# Nanobody variants against a bacterial N-acetyltransferase

A glycine-rich loop offers a binder few side chains to grip, leaving mostly backbone to recognize. On this bacterial N-acetyltransferase, such a loop lies beside nonpolar leucines and helices bearing both positive and negative charges, so a nanobody faces three kinds of chemistry at one site. All structures and binding effects described here are computed, not measured.

Target sequence: MSNEGLEIRHHDEGSQGEYRAHLSNSDKIGRLTWKKRGENVRVADHTLVPKEIGGRGIAAALVDALIKDARQEGFKIVPQCSYVEKKFDEHPEWSDLRAL

Starting nanobody: EVQLVESGGGLVQPGGSLRLSCAASGFKDSEYAMSWVRQAPGKGLEWIGRIYYYGKIDYNPSLKSLVTISRDNSKNTLYLQMNSLRAEDTATYYCARLGDVDGPDGIGELEYWGQGTTVTVSS

Modelled complex:
């Protein structure tokens, strides 16, 4: 991985959770939140990257982490957040992970 | 103070190749997501691809077989390699620094654009 200063951490509370993007050179944090729907669906409801760390692709890295977990853990995603919906539109290969 | 200058456009025969360059100044392009976008005559803007500061590249699926994006951090320069060019690839090509924020669409949130370089594919 060529971006040594970016770390995605996942905080899973069971019924909801949050992916957090930490940069080594900033105390600002990118976040992607989700809520559980049934046993096998996460509703991705909010993506926030502070403007101070914007324009770098941090929101895309948060979505990538959610997608990776969906492949590995077997859940589907409802892209309620408009940013996540845009990323699904850009990635037709993710369509099997999409729920409504 | 932030500037993007594209170069490398010109006339090329069908089936040919070109490498476009985007020289960035006023910021380190390695710290940002950078995009290539094109506009064919009489058409709207078409996203080509995006390179993220962490090195991942996303491509427009319809163009993925034709293009390769790369970055040379020592020169603060973004590249677009185009191969097997066709007449429909005739366009003005722009590099841009695009935001990754929630919004109506990604193109409407461009912070900085180059002036463009024109590619004409004609026999």
């Amino acid at each position: 991985m060529s971006n040594e200063g970016l770390e995605i951490r996942h905080h899973d509370e069971g019924s909801q959770g949050e992916y957090r993007a930490h940069l080594s050179n900033s105390d600002k944090i990118g976040r992607l939140t989700w809520k559980k729907r049934g046993e096998n669906v996460r509703v991705a409801d909010h993506t926030l990257v502070p403007k101070e760390i914007g324009g770098r692709g941090i929101a895309a890295a948060l979505v990538d982490a959610l997608i990776k977990d969906a492949r590995q853990e077997g859940f589907k995603i409802v892209p309620q957040c408009s940013y996540v919906e845009k990323k699904f539109d850009e990635h037709p290969e993710w369509s099997d992970l999409r729920a409504l | 103070e932030v500037q993007l200058v594209e170069s490398g456009g010109g006339l090329v025969q069908p089936g040919g190749s070109l490498r476009l360059s985007c020289a960035a100044s006023g910021f380190k392009d390695s710290e940002y997501a950078m995009s290539w976008v094109r506009q064919a005559p009489g058409k709207g803007l078409e996203w080509i691809g995006r390179i993220y500061y962490y090195g991942k590249i996303d491509y427009n699926p319809s163009l993925k077989s034709l293009v390769t994006i790369s970055r040379d951090n020592s020169k603060n320069t973004l590249y677009l390699q185009m191969n097997s060019l066709r007449a429909e690839d005739t366009a003005t090509y722009y590099c841009a620094r695009l935001g990754d924020v929630d919004g109506p669409d990604g193109i409407g949130e461009l912070e900085y654009w180059g002036q463009g370089t024109t590619v004409t594919v004609s026999s």

Residues are numbered sequentially along each chain, not by an antibody convention. Of the binder's three variable loops, CDR1 meets target G55 and R56, while CDR2 reaches from target L6 across to D64, K87 and E90. Each trial applies one or two swaps to the reference, the best design so far, which is initially the starting nanobody.

Trial 1. The Y52H variant is predicted to lose affinity for the target. In the reference, Y52 of CDR2 rests against target G57 and A60 and hydrogen bonds to K87. With histidine, no reliable binding pose emerges. The smaller ring probably cannot fill the same space and still reach the lysine, and Y52 stays.

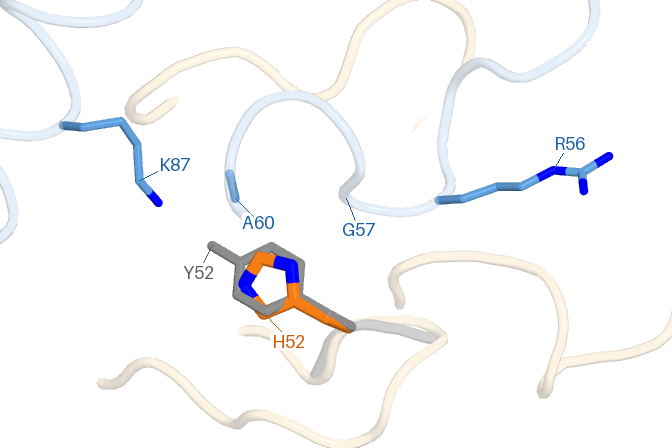
Y52H laid onto the reference pose near target G57, A60 and K87, with the old side chain gray, the new one orange and target residues blue. Here and below, any dashes link polar atoms that lie close in one sampled model; the text counts only contacts that most of the models share.

Trial 2. Carrying Y53F+L98A, the binder is expected to attach far more firmly. Position 53 in CDR2 keeps its packing against target L6 and R56 and its backbone hydrogen bond to R56, and phenylalanine also reaches L23. In CDR3, position 98 only grazes target G55 before and after. Shedding a hydroxyl plausibly suits the leucine patch, although this trial cannot divide the credit between the swaps. Both enter the new reference.

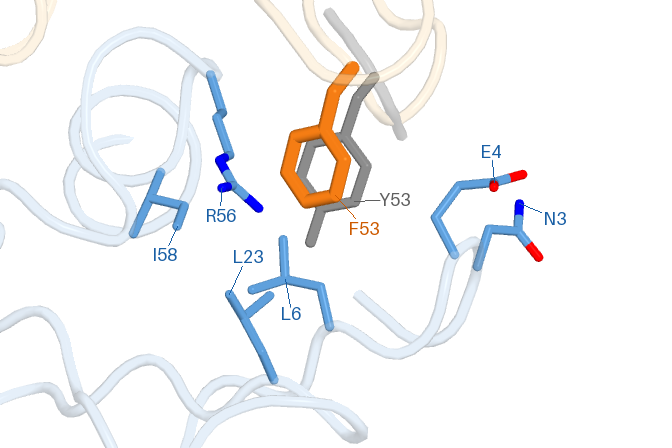
Y53F beside target L6, L23, R56 and I58.

Trial 3. The Y52F+I107N change greatly hurts predicted binding. Phenylalanine lacks the hydroxyl through which binder Y52 bonds to target K87, while I107 in CDR3 has no stable target contact to lose. The variant cannot be placed with confidence. The missing hydroxyl is a reasonable suspect, but asparagine could also disturb CDR3. Neither swap is kept.

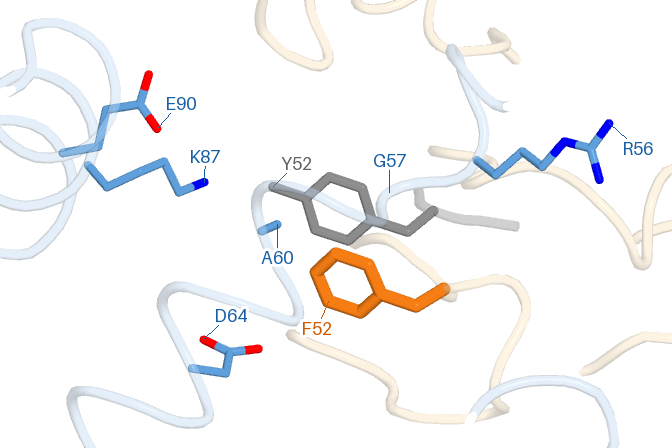
Y52F among target G57, A60, D64 and K87.

Trial 4. The R50K variant is predicted to lose much of its affinity. R50 in CDR2 forms a salt bridge with target E90 while lying close to the like charge of K87. Lysine preserves the positive charge, yet the pose becomes uncertain. This suggests that the site needs arginine's longer reach or its broad hydrogen-bonding head, and the reference keeps R50.

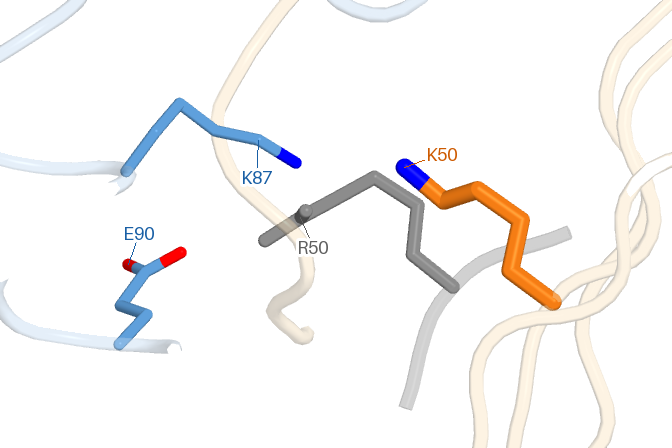
R50K with target K87 and E90.

Trial 5. With F53E+G99H, the modelled binder attaches far less firmly. Binder F53 lies against target L6, L23 and R56, and G99 in CDR3 just brushes G55; the variant has no dependable pose. A carboxylate among leucines is likely costly, and histidine may crowd a place where glycine fits. Either could account for the loss, and both are dropped.

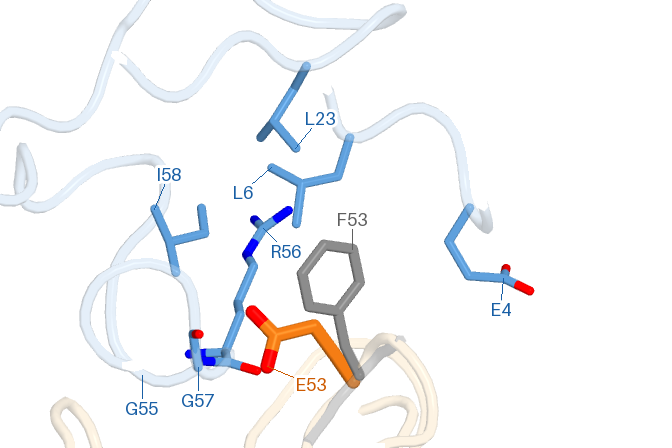
F53E laid onto the reference pose, near target L6, L23 and R56.

Trial 6. The P104Q change is about neutral for computed binding. P104 in CDR3 packs against target Y83, whereas glutamine makes no lasting contact. Meanwhile, neighboring binder residue D105 gains a hydrogen bond to Y83, which may offset the lost packing. The reference is unchanged.

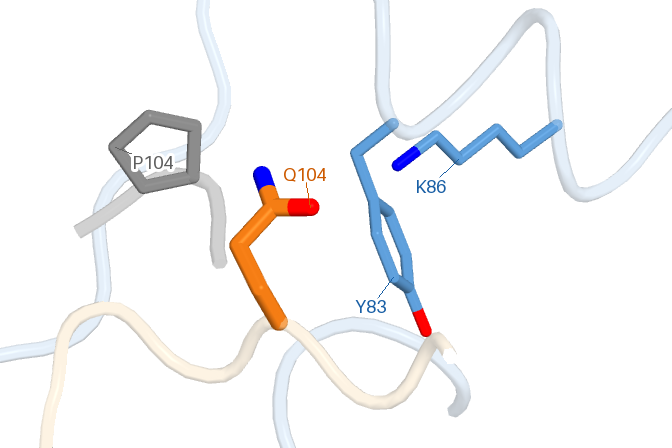
P104Q near target Y83 and K86, with the earlier binder laid onto the new pose.

Trial 7. The F53Y+D105E variant is expected to suffer a large loss of affinity. Tyrosine at binder position 53 keeps its contacts with target L6 and R56 but gives up L23. In CDR3, E105 packs against and hydrogen bonds to target Y83, which D105 scarcely reaches. The result agrees with trial 2 in suggesting a preference for phenylalanine at 53, though glutamate may carry a cost of its own despite its added contacts. The pair is set aside.

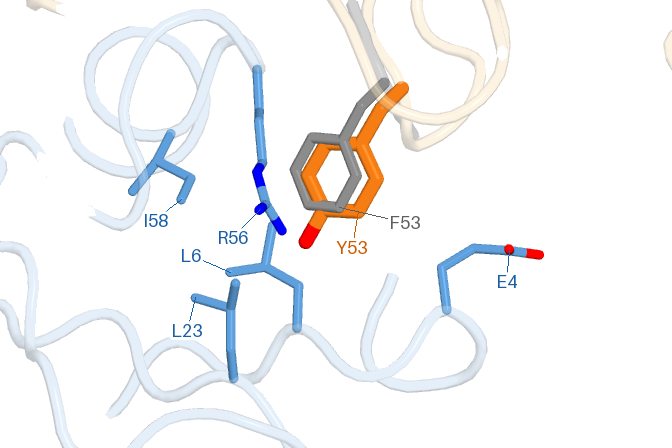
F53Y beside target L6, L23 and R56.

Trial 8. Carrying D58Y, the binder is predicted to hold the target far less firmly. D58 in CDR2 makes a salt bridge with target K87 and a hydrogen bond to H91, close to the like charge of E90. Tyrosine leaves the complex without a well-defined arrangement, probably because it removes a useful charge and forces a bulky ring into this polar cluster. D58 remains.

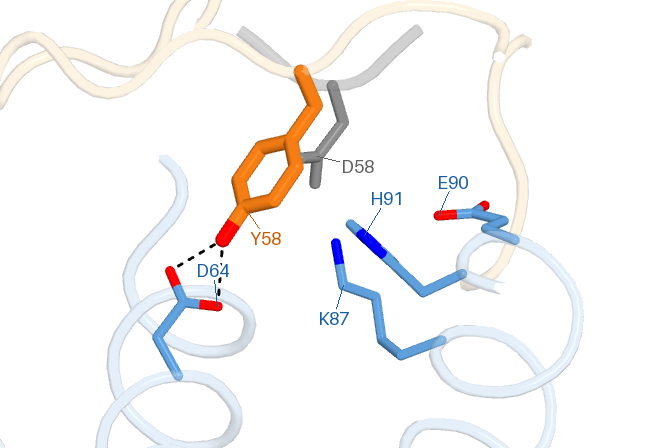
D58Y among target K87, E90 and H91.

Trial 9. The K56D+Y59D change severely weakens modelled binding. Both positions are in CDR2, where K56 forms a salt bridge with target D64 and Y59 only skims E90. No trustworthy pose is found for the variant. Each swap puts a negative charge near an acidic target residue, so repulsion is a likely cause along with the lost bridge, although their shares are unknown. Neither is carried forward.

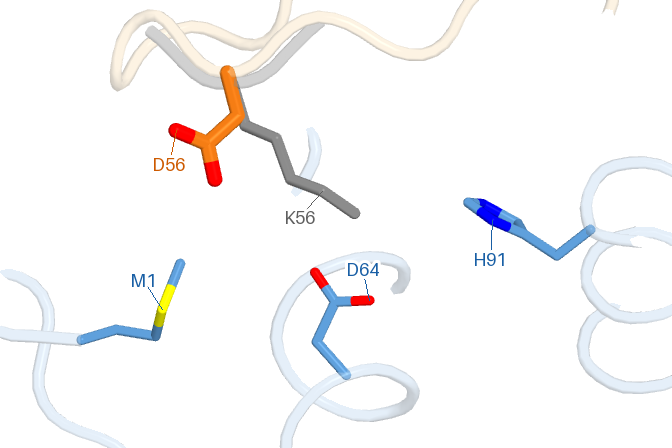
K56D laid onto the reference pose, near target D64 and H91.

Trial 10. The D100Y variant is predicted to keep roughly the affinity of the reference. D100 in CDR3 makes glancing contact with target K51 and G54, while Y100 forms a backbone-to-backbone hydrogen bond with G55. That bond does not involve the aromatic ring and brings no evident net gain. The reference retains D100.

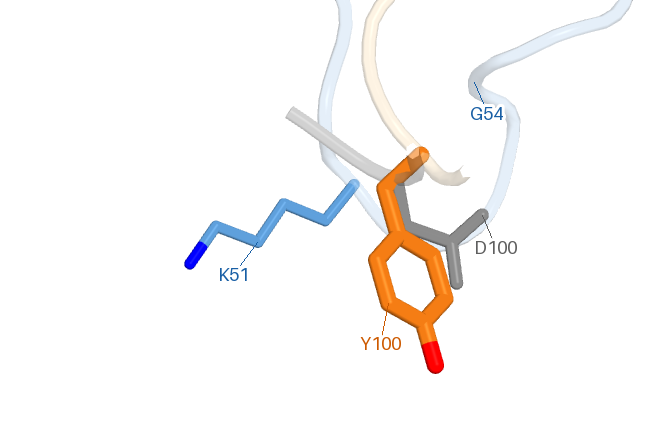
D100Y next to target K51 and G54.

Trial 11. With Y54V, the binder is expected to attach far less firmly. Y54 in CDR2 lies against target L6, G57 and A61 and hydrogen bonds to the backbone of G57 and A61. The valine variant cannot be positioned reliably. Its short, nonpolar side chain presumably supplies neither the reach nor the hydrogen bonding of tyrosine, so Y54 stays.

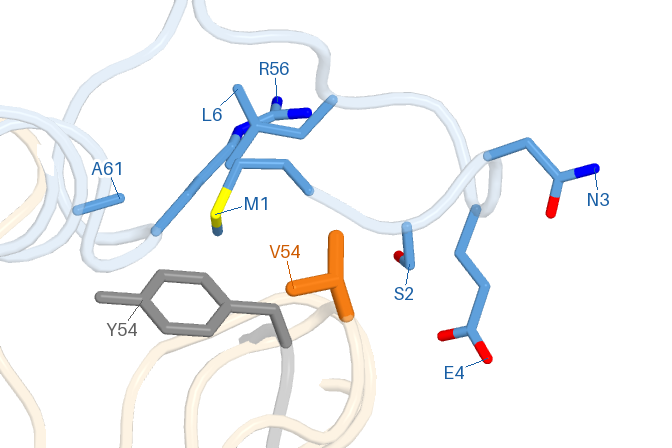
Y54V near target L6, R56 and A61.

Trial 12. The I107L change makes little difference to predicted binding. Neither isomer at this CDR3 position has a steady contact with the target, although binder A98 now settles against target G55. A similar nonpolar side chain appears to be tolerated here, but the swap is not adopted.

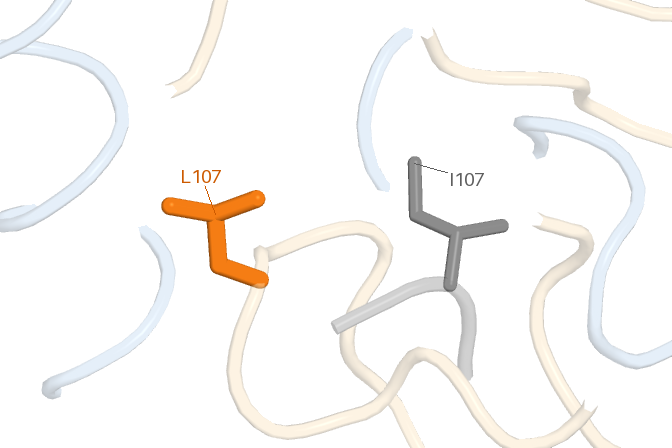
I107L with the earlier binder laid onto the new pose and no target residue close enough to draw.

Trial 13. The I57T variant gains predicted affinity for the target. Position 57 lies in CDR2 between the salt-bridging binder residues K56 and D58, but neither isoleucine nor threonine makes a persistent target contact. The contacts therefore do not explain the gain, though an indirect effect on loop shape is possible. This variant becomes the reference.

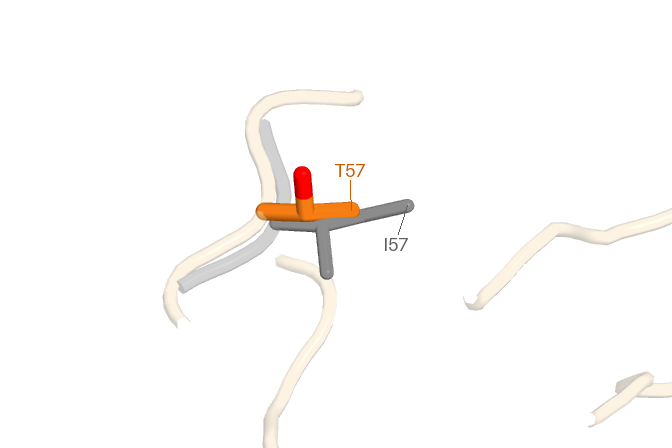
I57T, with no target residue near enough to show.

Trial 14. Carrying Y32P+A33G, the binder is computed to attach much less firmly. In CDR1, Y32 lightly touches target G54, G55 and R56, while A33 packs against R56 and shares a backbone hydrogen bond with G55. The variant has no convincing pose. Proline restricts the backbone and glycine loosens it, so either might spoil the geometry of that bond. Both swaps are discarded.

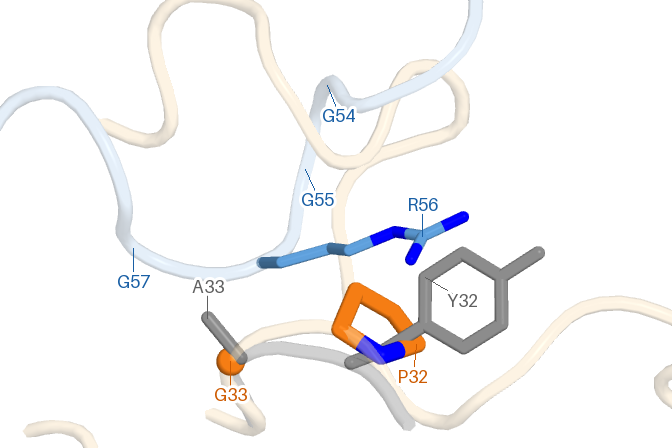
Y32P+A33G laid onto the reference pose, beside target G54, G55, R56 and G57.

Trial 15. The D29I change helps predicted binding. It replaces a negative charge in CDR1 with a branched nonpolar side chain, yet neither residue engages the target steadily, and the contacts offer no explanation. I29 joins F53, T57 and A98 in the reference.

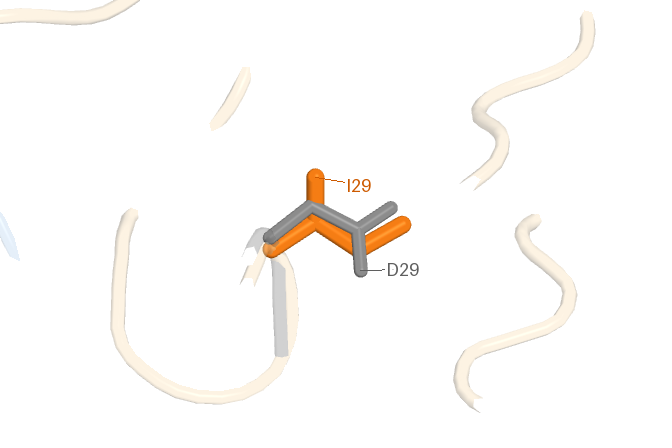
D29I, with no target residue within drawing distance.

Trial 16. The F53W variant is predicted to lose a great deal of affinity. Tryptophan retains the contacts of binder F53 with target L6, L23 and R56, including the backbone hydrogen bond, and adds E4 and I58. Touching more of the target need not mean fitting it better. The larger ring, with its polar NH, may sit less comfortably on this patch, but the contacts alone do not reveal the cost. F53 is kept.

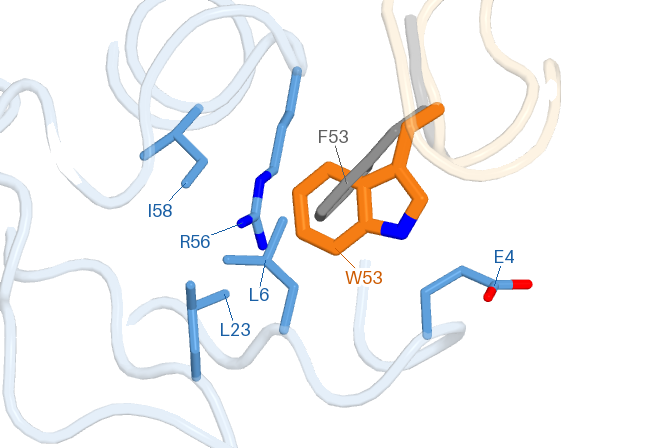
F53W among target E4, L6, L23, R56 and I58.

Trial 17. With D102Y, the binder is expected to hold on far less firmly. D102 in CDR3 packs against target V49 and A59 and hydrogen bonds to the backbone of G55, R56, I58 and A59. Tyrosine lies against target L48 and V49 and makes none of those bonds. Backbone NH groups where a loop enters a helix often cradle an anion, which would explain a preference for the small carboxylate. D102 remains.

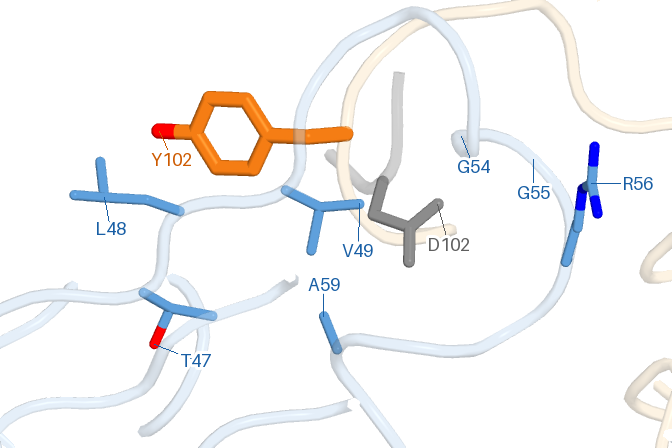
D102Y near target L48, V49, G55, R56 and A59.

Trial 18. The Y54F change sharply reduces computed binding. Phenylalanine preserves the ring that binder Y54 sets against target L6, G57 and A61, but lacks the hydroxyl available for bonding to the target backbone, and the pose is no longer secure. Together with Y54V, this suggests that nonpolar packing is insufficient here and that the hydroxyl matters. The reference stands.

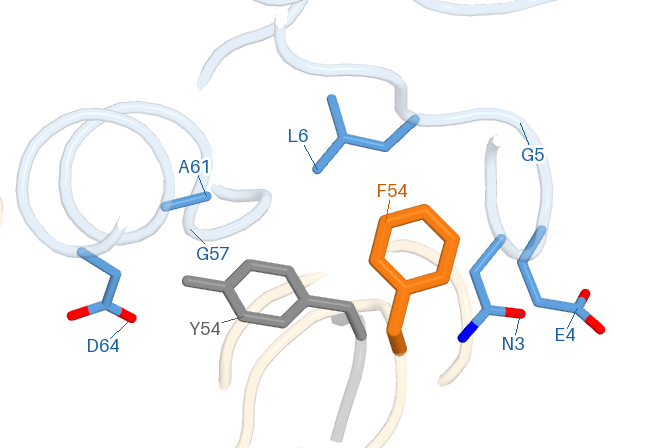
Y54F beside target L6, G57, A61 and D64.

The best design of the series is the reference from trial 15, which carries D29I+Y53F+I57T+L98A. It is predicted to bind far better than the starting nanobody, and its interface is modelled with confidence.

Final sequence: EVQLVESGGGLVQPGGSLRLSCAASGFKISEYAMSWVRQAPGKGLEWIGRIYFYGKTDYNPSLKSLVTISRDNSKNTLYLQMNSLRAEDTATYYCARAGDVDGPDGIGELEYWGQGTTVTVSS

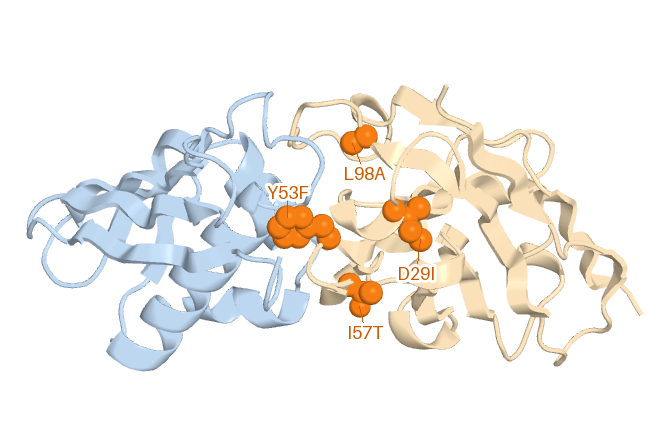
The whole final complex, with the target pale blue, the binder pale orange and the side chains that differ from the start as orange spheres.

Against this target, the predictions favor a binder that satisfies the backbone of the glycine-rich loop and the adjoining helix. Binder D102 supplies a compact carboxylate, A33 pairs backbone to backbone with target G55, and Y54 provides both a ring and a hydroxyl. On the neighboring patch of target L6 and L23, the best-ranked designs place phenylalanine at binder position 53.

Along the charged helices, the favored arrangement sets binder R50 against target E90, binder K56 against target D64, and binder Y52 and D58 against target K87. Framework residues W47 and P61 add packing around target E90, though neither is varied here. Away from direct contact, binder I29 and T57 are favored for reasons that remain unclear, while positions 100, 104 and 107 each tolerate the swap tested alone there.

The predictions argue against replacing the tyrosines at binder positions 52 and 54, enlarging the ring at 53, putting bulky aromatics in place of D58 or D102, or exchanging R50 for lysine. The paired swaps also caution against acidic residues at 53, 56 and 59, and against altering backbone flexibility at 32 and 33.